Side-chain changes in a minibinder for At2g17695

A tyrosine on a helix of the Arabidopsis thaliana UPF0548 protein At2g17695 meets both helices of a 63-residue minibinder, whose short strand pairs with a target strand nearby. All structures and binding effects here, however believable, are computed rather than measured.

Target sequence: MVFLSWGRPSSEQQQQVINKTGTFNYDNKYRGVSSRSIAKLKEDSEIDKDGFLINHARVLVGSGRESYEKGKKALQNWKHFGMDWAFVDPATPVETGKKFCICVKEVLPWVMLPLQVVYVDESRKSRKGPAHFGYGSGTLQGHLLAGEEKFSIELDGNGEVWYEITSFSKPAHFLSFLGYPYVKLRQKHFARHSSEAVLKHVNAS

Starting binder: MSKSEKILRFVKGLFREMAEMLYSEWKEDKKNRVTGKDRRIQFDDDPEEIRNAYEAFLELVKV

This is the structural model for those sequences.
């Protein structure tokens, strides 16, 4: 039901979770919906009526093509999970259909949260123009939440590079339901630390 | 106090400390955005909702 480990999860432990998990734990009509703009997500009354909480962060991390390429590489190497209390196996390819775990140290134990990549979007209009790279992942059976989350890097028309987190989620377990006020705080905490990790990577010399 | 009661009290204390740290960090981030020291991060939040969530969780884990 809930996948726990006392120590930092090994690759073998993560693979066992992936083998035991099932399919997506949220309604198929929401599959890929995290790819929509934040404005469109907030307009959709069905998301709110179905109990999802929308989270959004948009962070200026750099400027120019070089910063964009560093940010894209950071996402592909899971550096947006570059913190002491969360990780994804960095060997995980960012490819549609790939199942993986987000491993989070939650006070005492590590929790292994199974997900699957739903889409990978990349656009590039020219060598010097705007560009975008992002992926979305959906929660699988055994995850504490139900929903979808997009991580993206954008080089905009003004030459600025933005890291963006967009998600909708709701409790999928009685513990996350009872502790939902804490989950709200934790999501803000994650957005800050993830953004700092990307910023650090983009600006490393 | 029973063994299970001692364990629960200890776990509640750990979660209370974590919640206090999370809220303190959020308050500092909010202050920095208001004063213009950190304009990079755009939070989509209502301070009253965040405070209410914090207070609700403290009640849940009080001993």
């Amino acid at each position: 039901m809930v996948f726990l480990s006392w120590g930092r999860p090994s690759s073998e432990q993560q693979q066992q979770v992936i083998n035991k998990t099932g399919t997506f734990n949220y309604d198929n009509k929401y599959r890929g919906v995290s790819s929509r703009s934040i404005a469109k997500l907030k307009e959709d009354s069905e998301i709110d009526k179905d109990g999802f909480l929308i989270n959004h962060a948009r962070v200026l991390v750099g400027s120019g093509r070089e910063s964009y390429e560093k940010g894209k590489k950071a996402l592909q190497n899971w550096k947006h999970f570059g913190m002491d209390w969360a990780f994804v196996d960095p060997a995980t390819p960012v490819e549609t259909g790939k199942k993986f775990c987000i491993c989070v140290k939650e006070v005492l134990p590590w929790v292994m949260l199974p997900l699957q990549v739903v889409y990978v979007d990349e656009s590039r209009k020219s060598r010097k123009g705007p560009a975008h790279f992002g992926y979305g992942s959906g929660t699988l059976q055994g995850h504490l939440l139900a929903g979808e989350e997009k991580f993206s890097i954008e080089l905009d028309g003004n030459g600025e590079v933005w890291y963006e987190i967009t998600s909708f989620s709701k409790p999928a377990h009685f513990l996350s339901f009872l502790g939902y006020p804490y989950v709200k705080l934790r999501q803000k905490h994650f957005a800050r630390h993830s953004s700092e990790a990307v910023l650090k990577h983009v600006n490393a010399s | 106090m029973s063994k299970s009661e001692k364990i629960l009290r200890f776990v509640k204390g750990l979660f209370r400390e974590m919640a206090e740290m999370l809220y303190s960090e959020w308050k500092e981030d909010k202050k920095n955005r208001v004063t213009g020291k950190d304009r990079r991060i755009q939070f989509d939040d209502d301070p009253e909702e965040i405070r209410n969530a914090y207070e609700a969780f403290l009640e849940l884990v009080k001993v």

That tyrosine, target Y182, lies in a hydrophobic patch bordered by the basic K188 and R192. Every change is in the binder, and the partners a binder residue touches belong to the target.

1. Strand residue I41 rests on target V59 and R192, and I50, in the second helix, on K188. Do I41->L and I50->M compromise binding? No, predicted binding is intact, and the start remains the best design so far. M50 adds target L185, while R192 loses L41 and trades salt bridges with binder D29 and D38 for one with E25. Gains and losses may cancel.

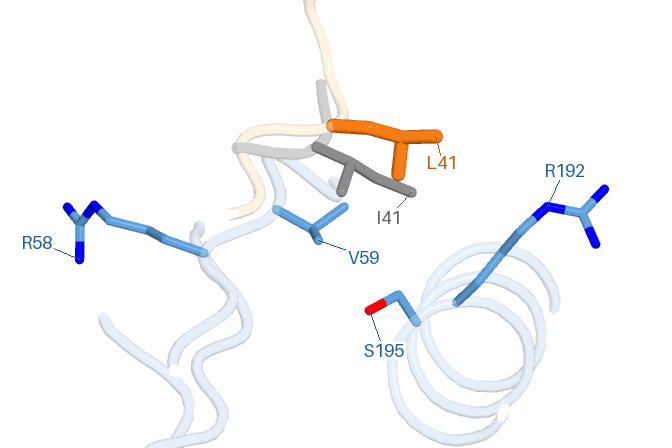
I41->L, with the old side chain gray, the new one orange, and target R58, V59, R192 and S195 blue. Throughout, dashed lines are the polar contacts of just the one model drawn; the text goes by what most predictions agree on, which may be fewer bonds.

2. First-helix E25 hydrogen-bonds to target H189 and H193, loop residue D38 pairs with R192, and I50 touches K188. Would E25->Y, D38->Y and I50->E strengthen the grip? No, the predicted grip is far weaker. No reliable bound arrangement emerges, possibly because two acids near R192 disappear together with a hydrophobic contact.

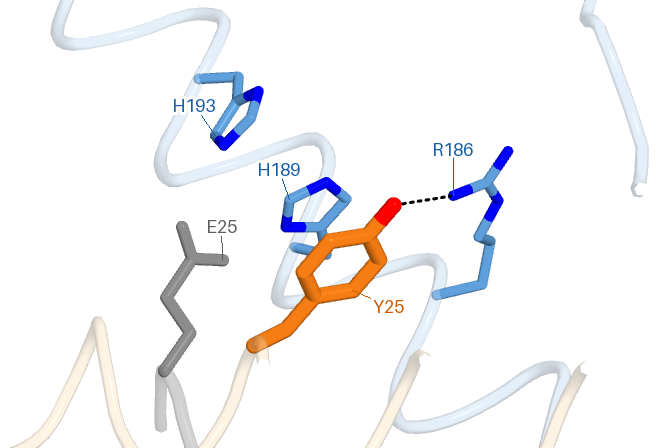
E25->Y beside target R186, H189 and H193.

3. First-helix L22 nestles among target Y182, L185, R186 and H189, while E25 bonds to the two histidines. Would you expect L22->E and E25->H to help engagement? No, they should hinder it severely. The binder cannot be placed with confidence, and burying a charge where leucine sat is a plausible cause.

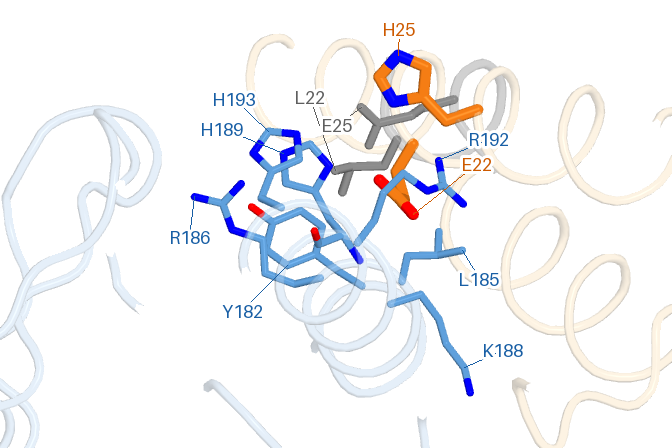
L22->E and E25->H among target Y182, L185, R186, H189 and H193.

4. Loop residue D45 leans on target K188, and second-helix F57 on Y182. Could D45->W and F57->L cost some grip? Yes, the modelled grip loosens greatly, leaving the binder's position uncertain. Tryptophan may crowd the loop, or leucine may replace the aromatic contact poorly.

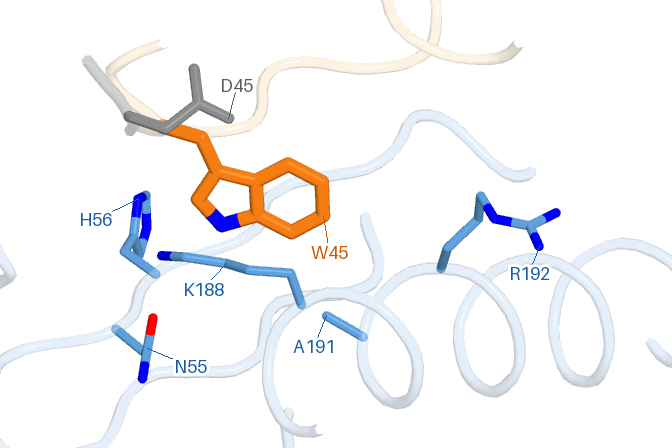
D45->W near target H56, K188 and R192.

5. Strand residue Q42 bonds through its backbone to target R58, and the binder's second-helix L60 grazes L178 and G179. Do Q42->E and L60->W compromise binding? Yes, predicted binding suffers. E42 gains a salt bridge to R58 and W60 settles against L178, but binder L14 leaves target L108, and D29 and D38 lose their bridges to R192. Those losses may outweigh the gains.

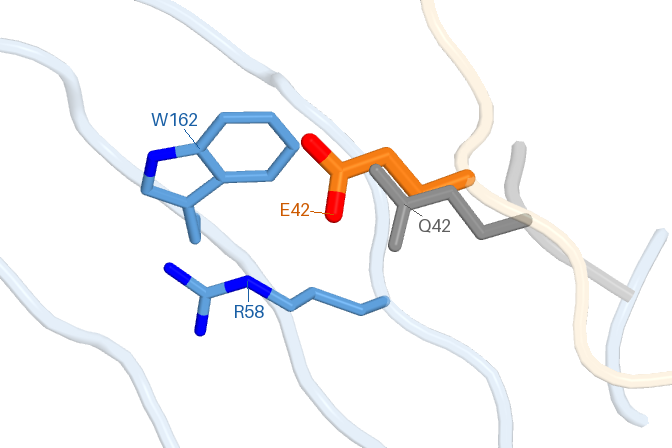
Q42->E with target R58 and W162.

6. First-helix F15 lies against target V107 and Y182, E25 bonds to H189 and H193, and Q42 pairs with R58. Would F15->H, E25->N and Q42->M strengthen the grip? No, the computed grip weakens sharply, with no dependable complex. Putting polar histidine on the hydrophobic patch could contribute, though its effect is not isolated.

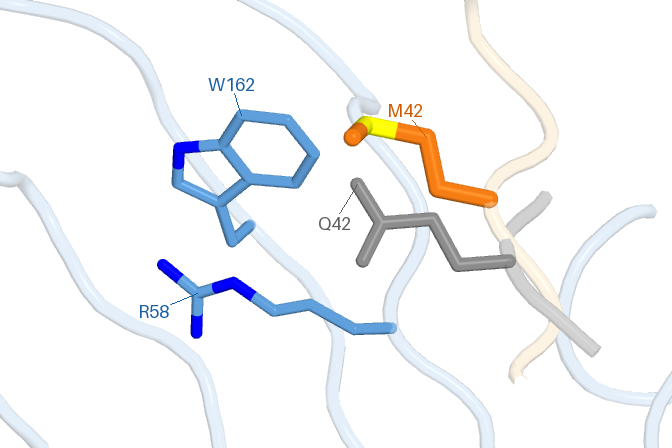
Q42->M beside target R58 and W162.

7. First-helix D29 forms a salt bridge with target R192, and I50 touches K188. Would you expect D29->S and I50->M to help engagement? No, it is predicted to be much poorer. The binder finds no convincing placement, so there are no contacts to explain the drop.

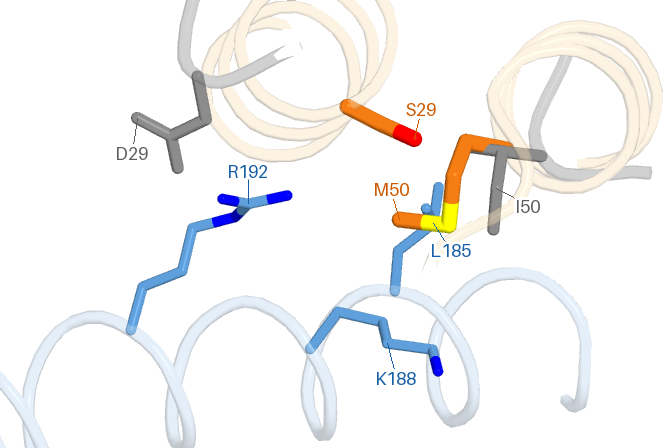
I50->M and D29->S with target L185, K188 and R192.

8. L22 sits in the hydrophobic patch, I41 covers target V59 and R192, and second-helix Y54 meets L185. Could L22->K, I41->Q and Y54->F cost some grip? Yes, a great deal in the prediction, and the binding geometry is unresolved. Making two hydrophobic contact residues polar or charged is a likely reason.

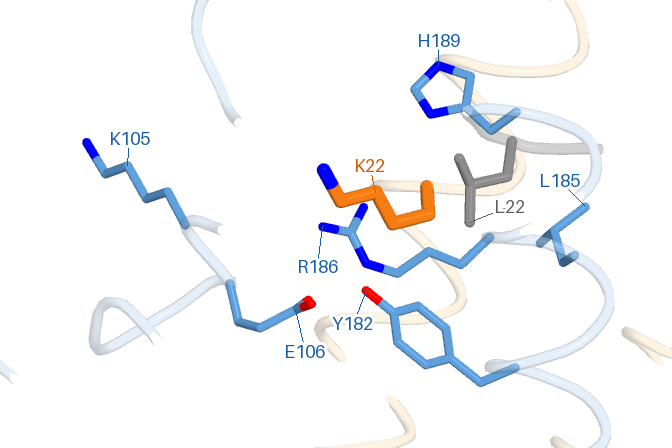
L22->K among target Y182, L185, R186 and H189.

9. In the second helix, I50 touches target K188 and A56 touches P181. Do I50->M and A56->E compromise binding? They don't; they strengthen predicted binding, and both carry forward in the best design so far. E56 stays on P181, while M50 reaches L185 as well as K188. Flexible methionine may fit this surface better, although it brought no net gain in variant 1.

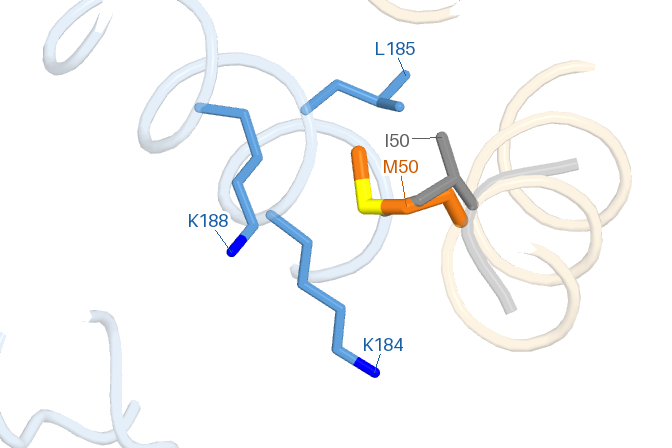
I50->M beside target K184, L185 and K188.

10. First-helix L8 has no lasting target contact, D29 pairs with R192, and E56 rests on P181. Would L8->I, D29->S and E56->A strengthen the grip? No, predicted binding stays roughly where it was, and the changes are set aside. A56 keeps P181, and S29 only brushes R192. Binder E25 picks up a salt bridge to that arginine, perhaps compensating.

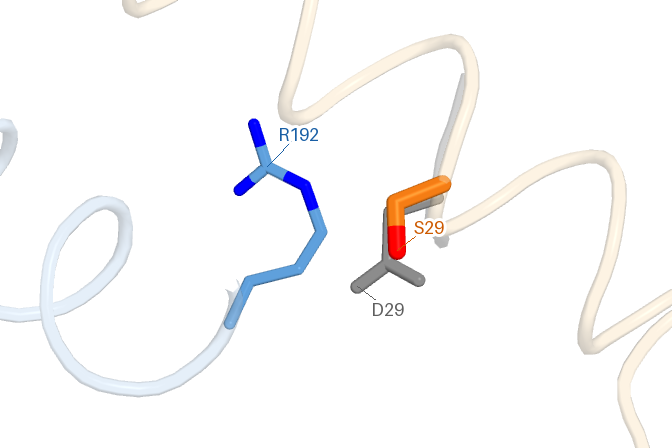
D29->S next to target R192.

11. On the strand, I41 touches target V59 and F43 touches A57, A191 and R192, while helical E56 meets P181. Would you expect I41->L, F43->M and E56->S to help engagement? Yes, they are predicted to help, and all three join the best design so far. Each keeps its partners, M43 adds K188, and binder E25 replaces D29 in bridging to R192. A pliable methionine may suit the space between the target's strand and helix, but no single change can be credited.

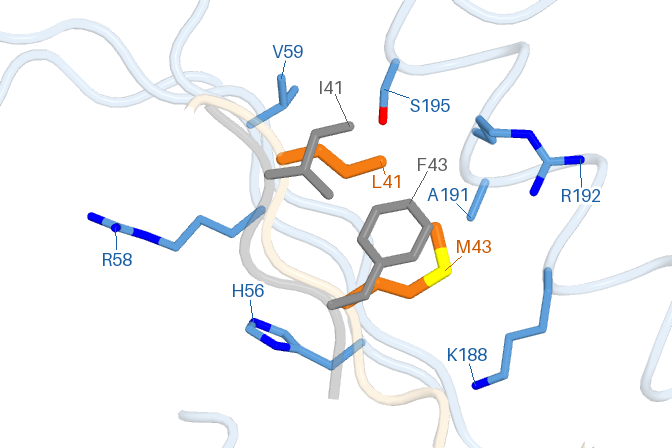
F43->M and I41->L among target V59, K188, A191 and R192.

12. In the first helix, M18 lies on target V107 and Y182, and W26 has no regular partner. Could M18->K and W26->Y cost some grip? No, the modelled grip stays as before, and neither is kept. Y26 skims K188, while K18 holds Y182 but loses V107 and approaches the like-charged R186. Lysine's long hydrocarbon stem may partly stand in for methionine.

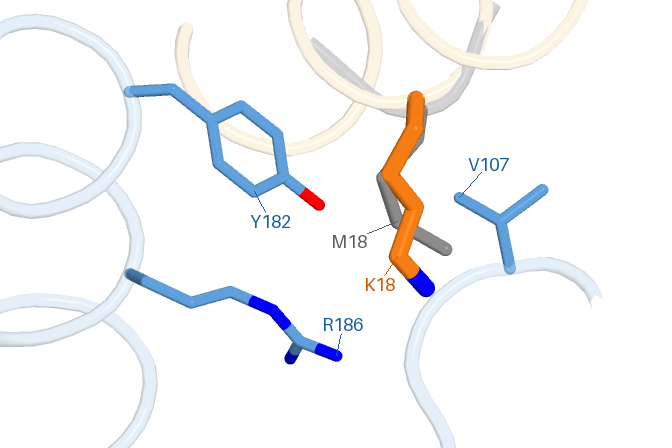
M18->K with target V107, Y182 and R186.

13. First-helix Y23 grazes target L185, and Y54 presses against it. Loop residue R40 bonds to the backbone of target L60 and lies across L60 and L199. Do Y23->F, R40->F and Y54->W compromise binding? Yes, predicted binding is badly compromised. F40 keeps the backbone bond but loses L199, W54 scarcely reaches L185, and binder E25 loses its bridge to R192. Poorer packing may be responsible.

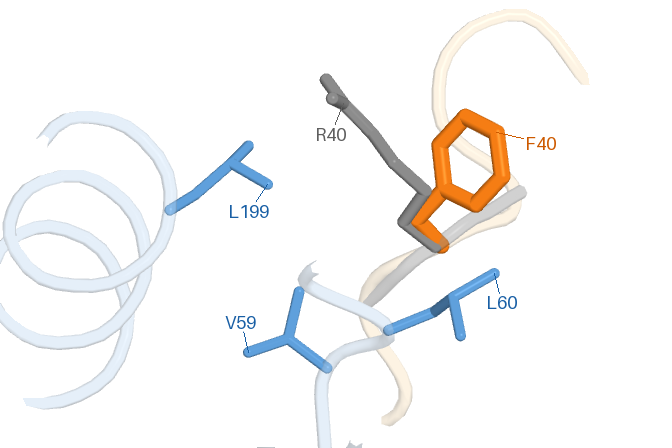
R40->F against target V59, L60 and L199.

14. W26 makes no stable target contact, and M50 rests on K188. Would W26->Q and M50->F strengthen the grip? No, the expected grip is far weaker, and no trustworthy complex results. A rigid ring may not fit at position 50, or the tryptophan may support the binder's own fold.

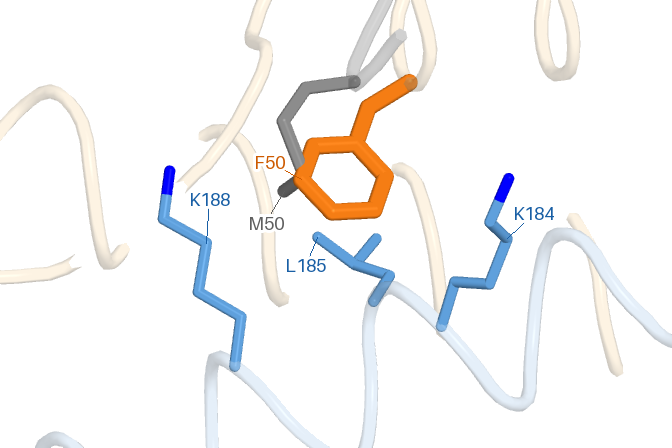
M50->F near target K184, L185 and K188.

15. Helical G13 and L58 lack steady target partners, while L41 touches V59. Would you expect G13->R, L41->I and L58->K to help engagement? No, computed engagement seems unaffected, and none is retained. I41 still touches V59, and the new charges find no lasting partners, which probably explains the indifference.

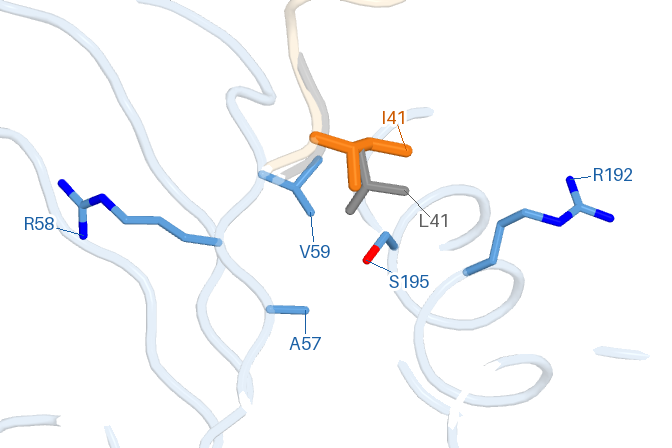
L41->I beside target R58, V59 and R192.

16. D29 now touches target R192 without a salt bridge, and loop residue R39 has no consistent contact. Could D29->S and R39->K cost some grip? No, the predicted grip tightens slightly, and both enter the best design so far. S29 hardly meets R192, K39 stays unengaged, and binder M50 regains L185. The contacts offer no clear cause. S29 and M50 fared badly together in variant 7, so the surrounding sequence appears to matter.

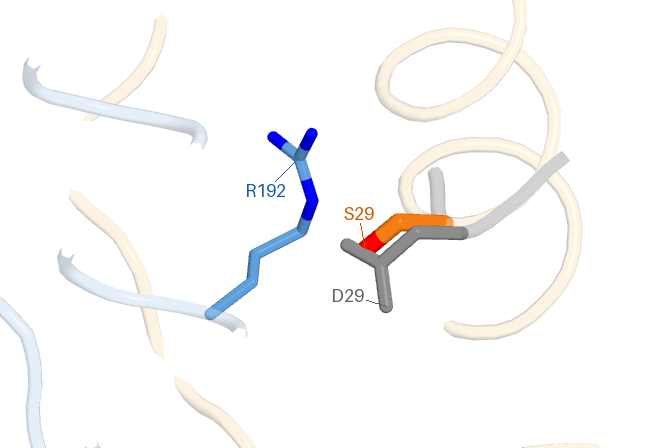
D29->S with target R192.

17. Q42 pairs with the backbone of target R58 and touches W162, while binder L60 skims L178 and G179. Do Q42->M and L60->Q compromise binding? Yes, modelled binding is weaker, and both are dropped. M42 keeps the same partners, and Q60 brushes S176, F177 and P181. Binder L22 loses Y182 and Y54 loses L185, suggesting that the helices sit less snugly.

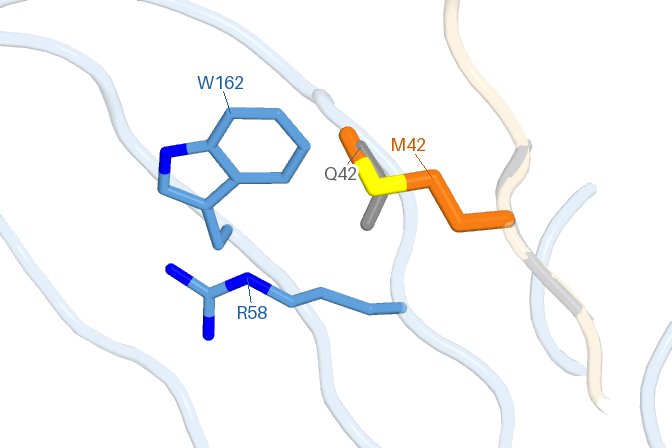
Q42->M near target R58 and W162.

The overall best is variant 16, predicted to bind far better than the start, with a confidently modelled interface. It carries D29->S, R39->K, I41->L, F43->M, I50->M and A56->S.

Final binder: MSKSEKILRFVKGLFREMAEMLYSEWKESKKNRVTGKDKRLQMDDDPEEMRNAYESFLELVKV

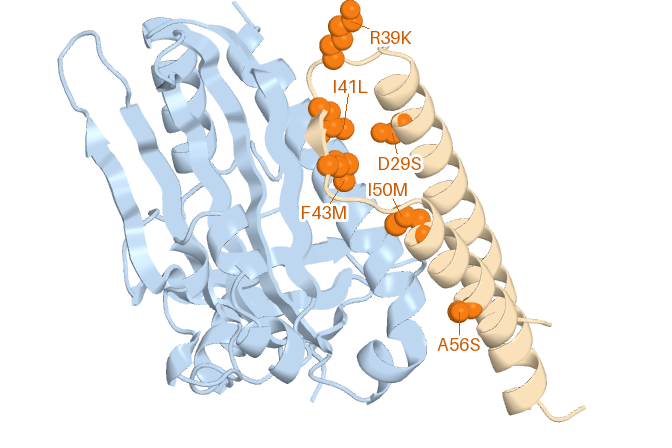
The final complex, with the target pale blue, the binder pale orange, and side chains that differ from the start as orange spheres.

The predictions favor a hydrophobic face, made of binder L14, F15, M18, L22, Y54 and F57, over target V107, L108, Y182 and L185. They also favor methionines at binder positions 43 and 50 beside target K188, leucine or isoleucine at 41 against V59, and glutamate at 25 facing R192 and H193. Binder R40, Q42 and D44 hold the target's strand through backbone hydrogen bonds. Position 56 accepts alanine, glutamate or serine, and 18 tolerates lysine.

The predictions argue against charge at binder position 22, polar replacements at 15 and 41, and new or larger rings at 40, 45, 50 and 54, though each was tried only alongside other changes. An added salt bridge does not by itself ensure better predicted binding.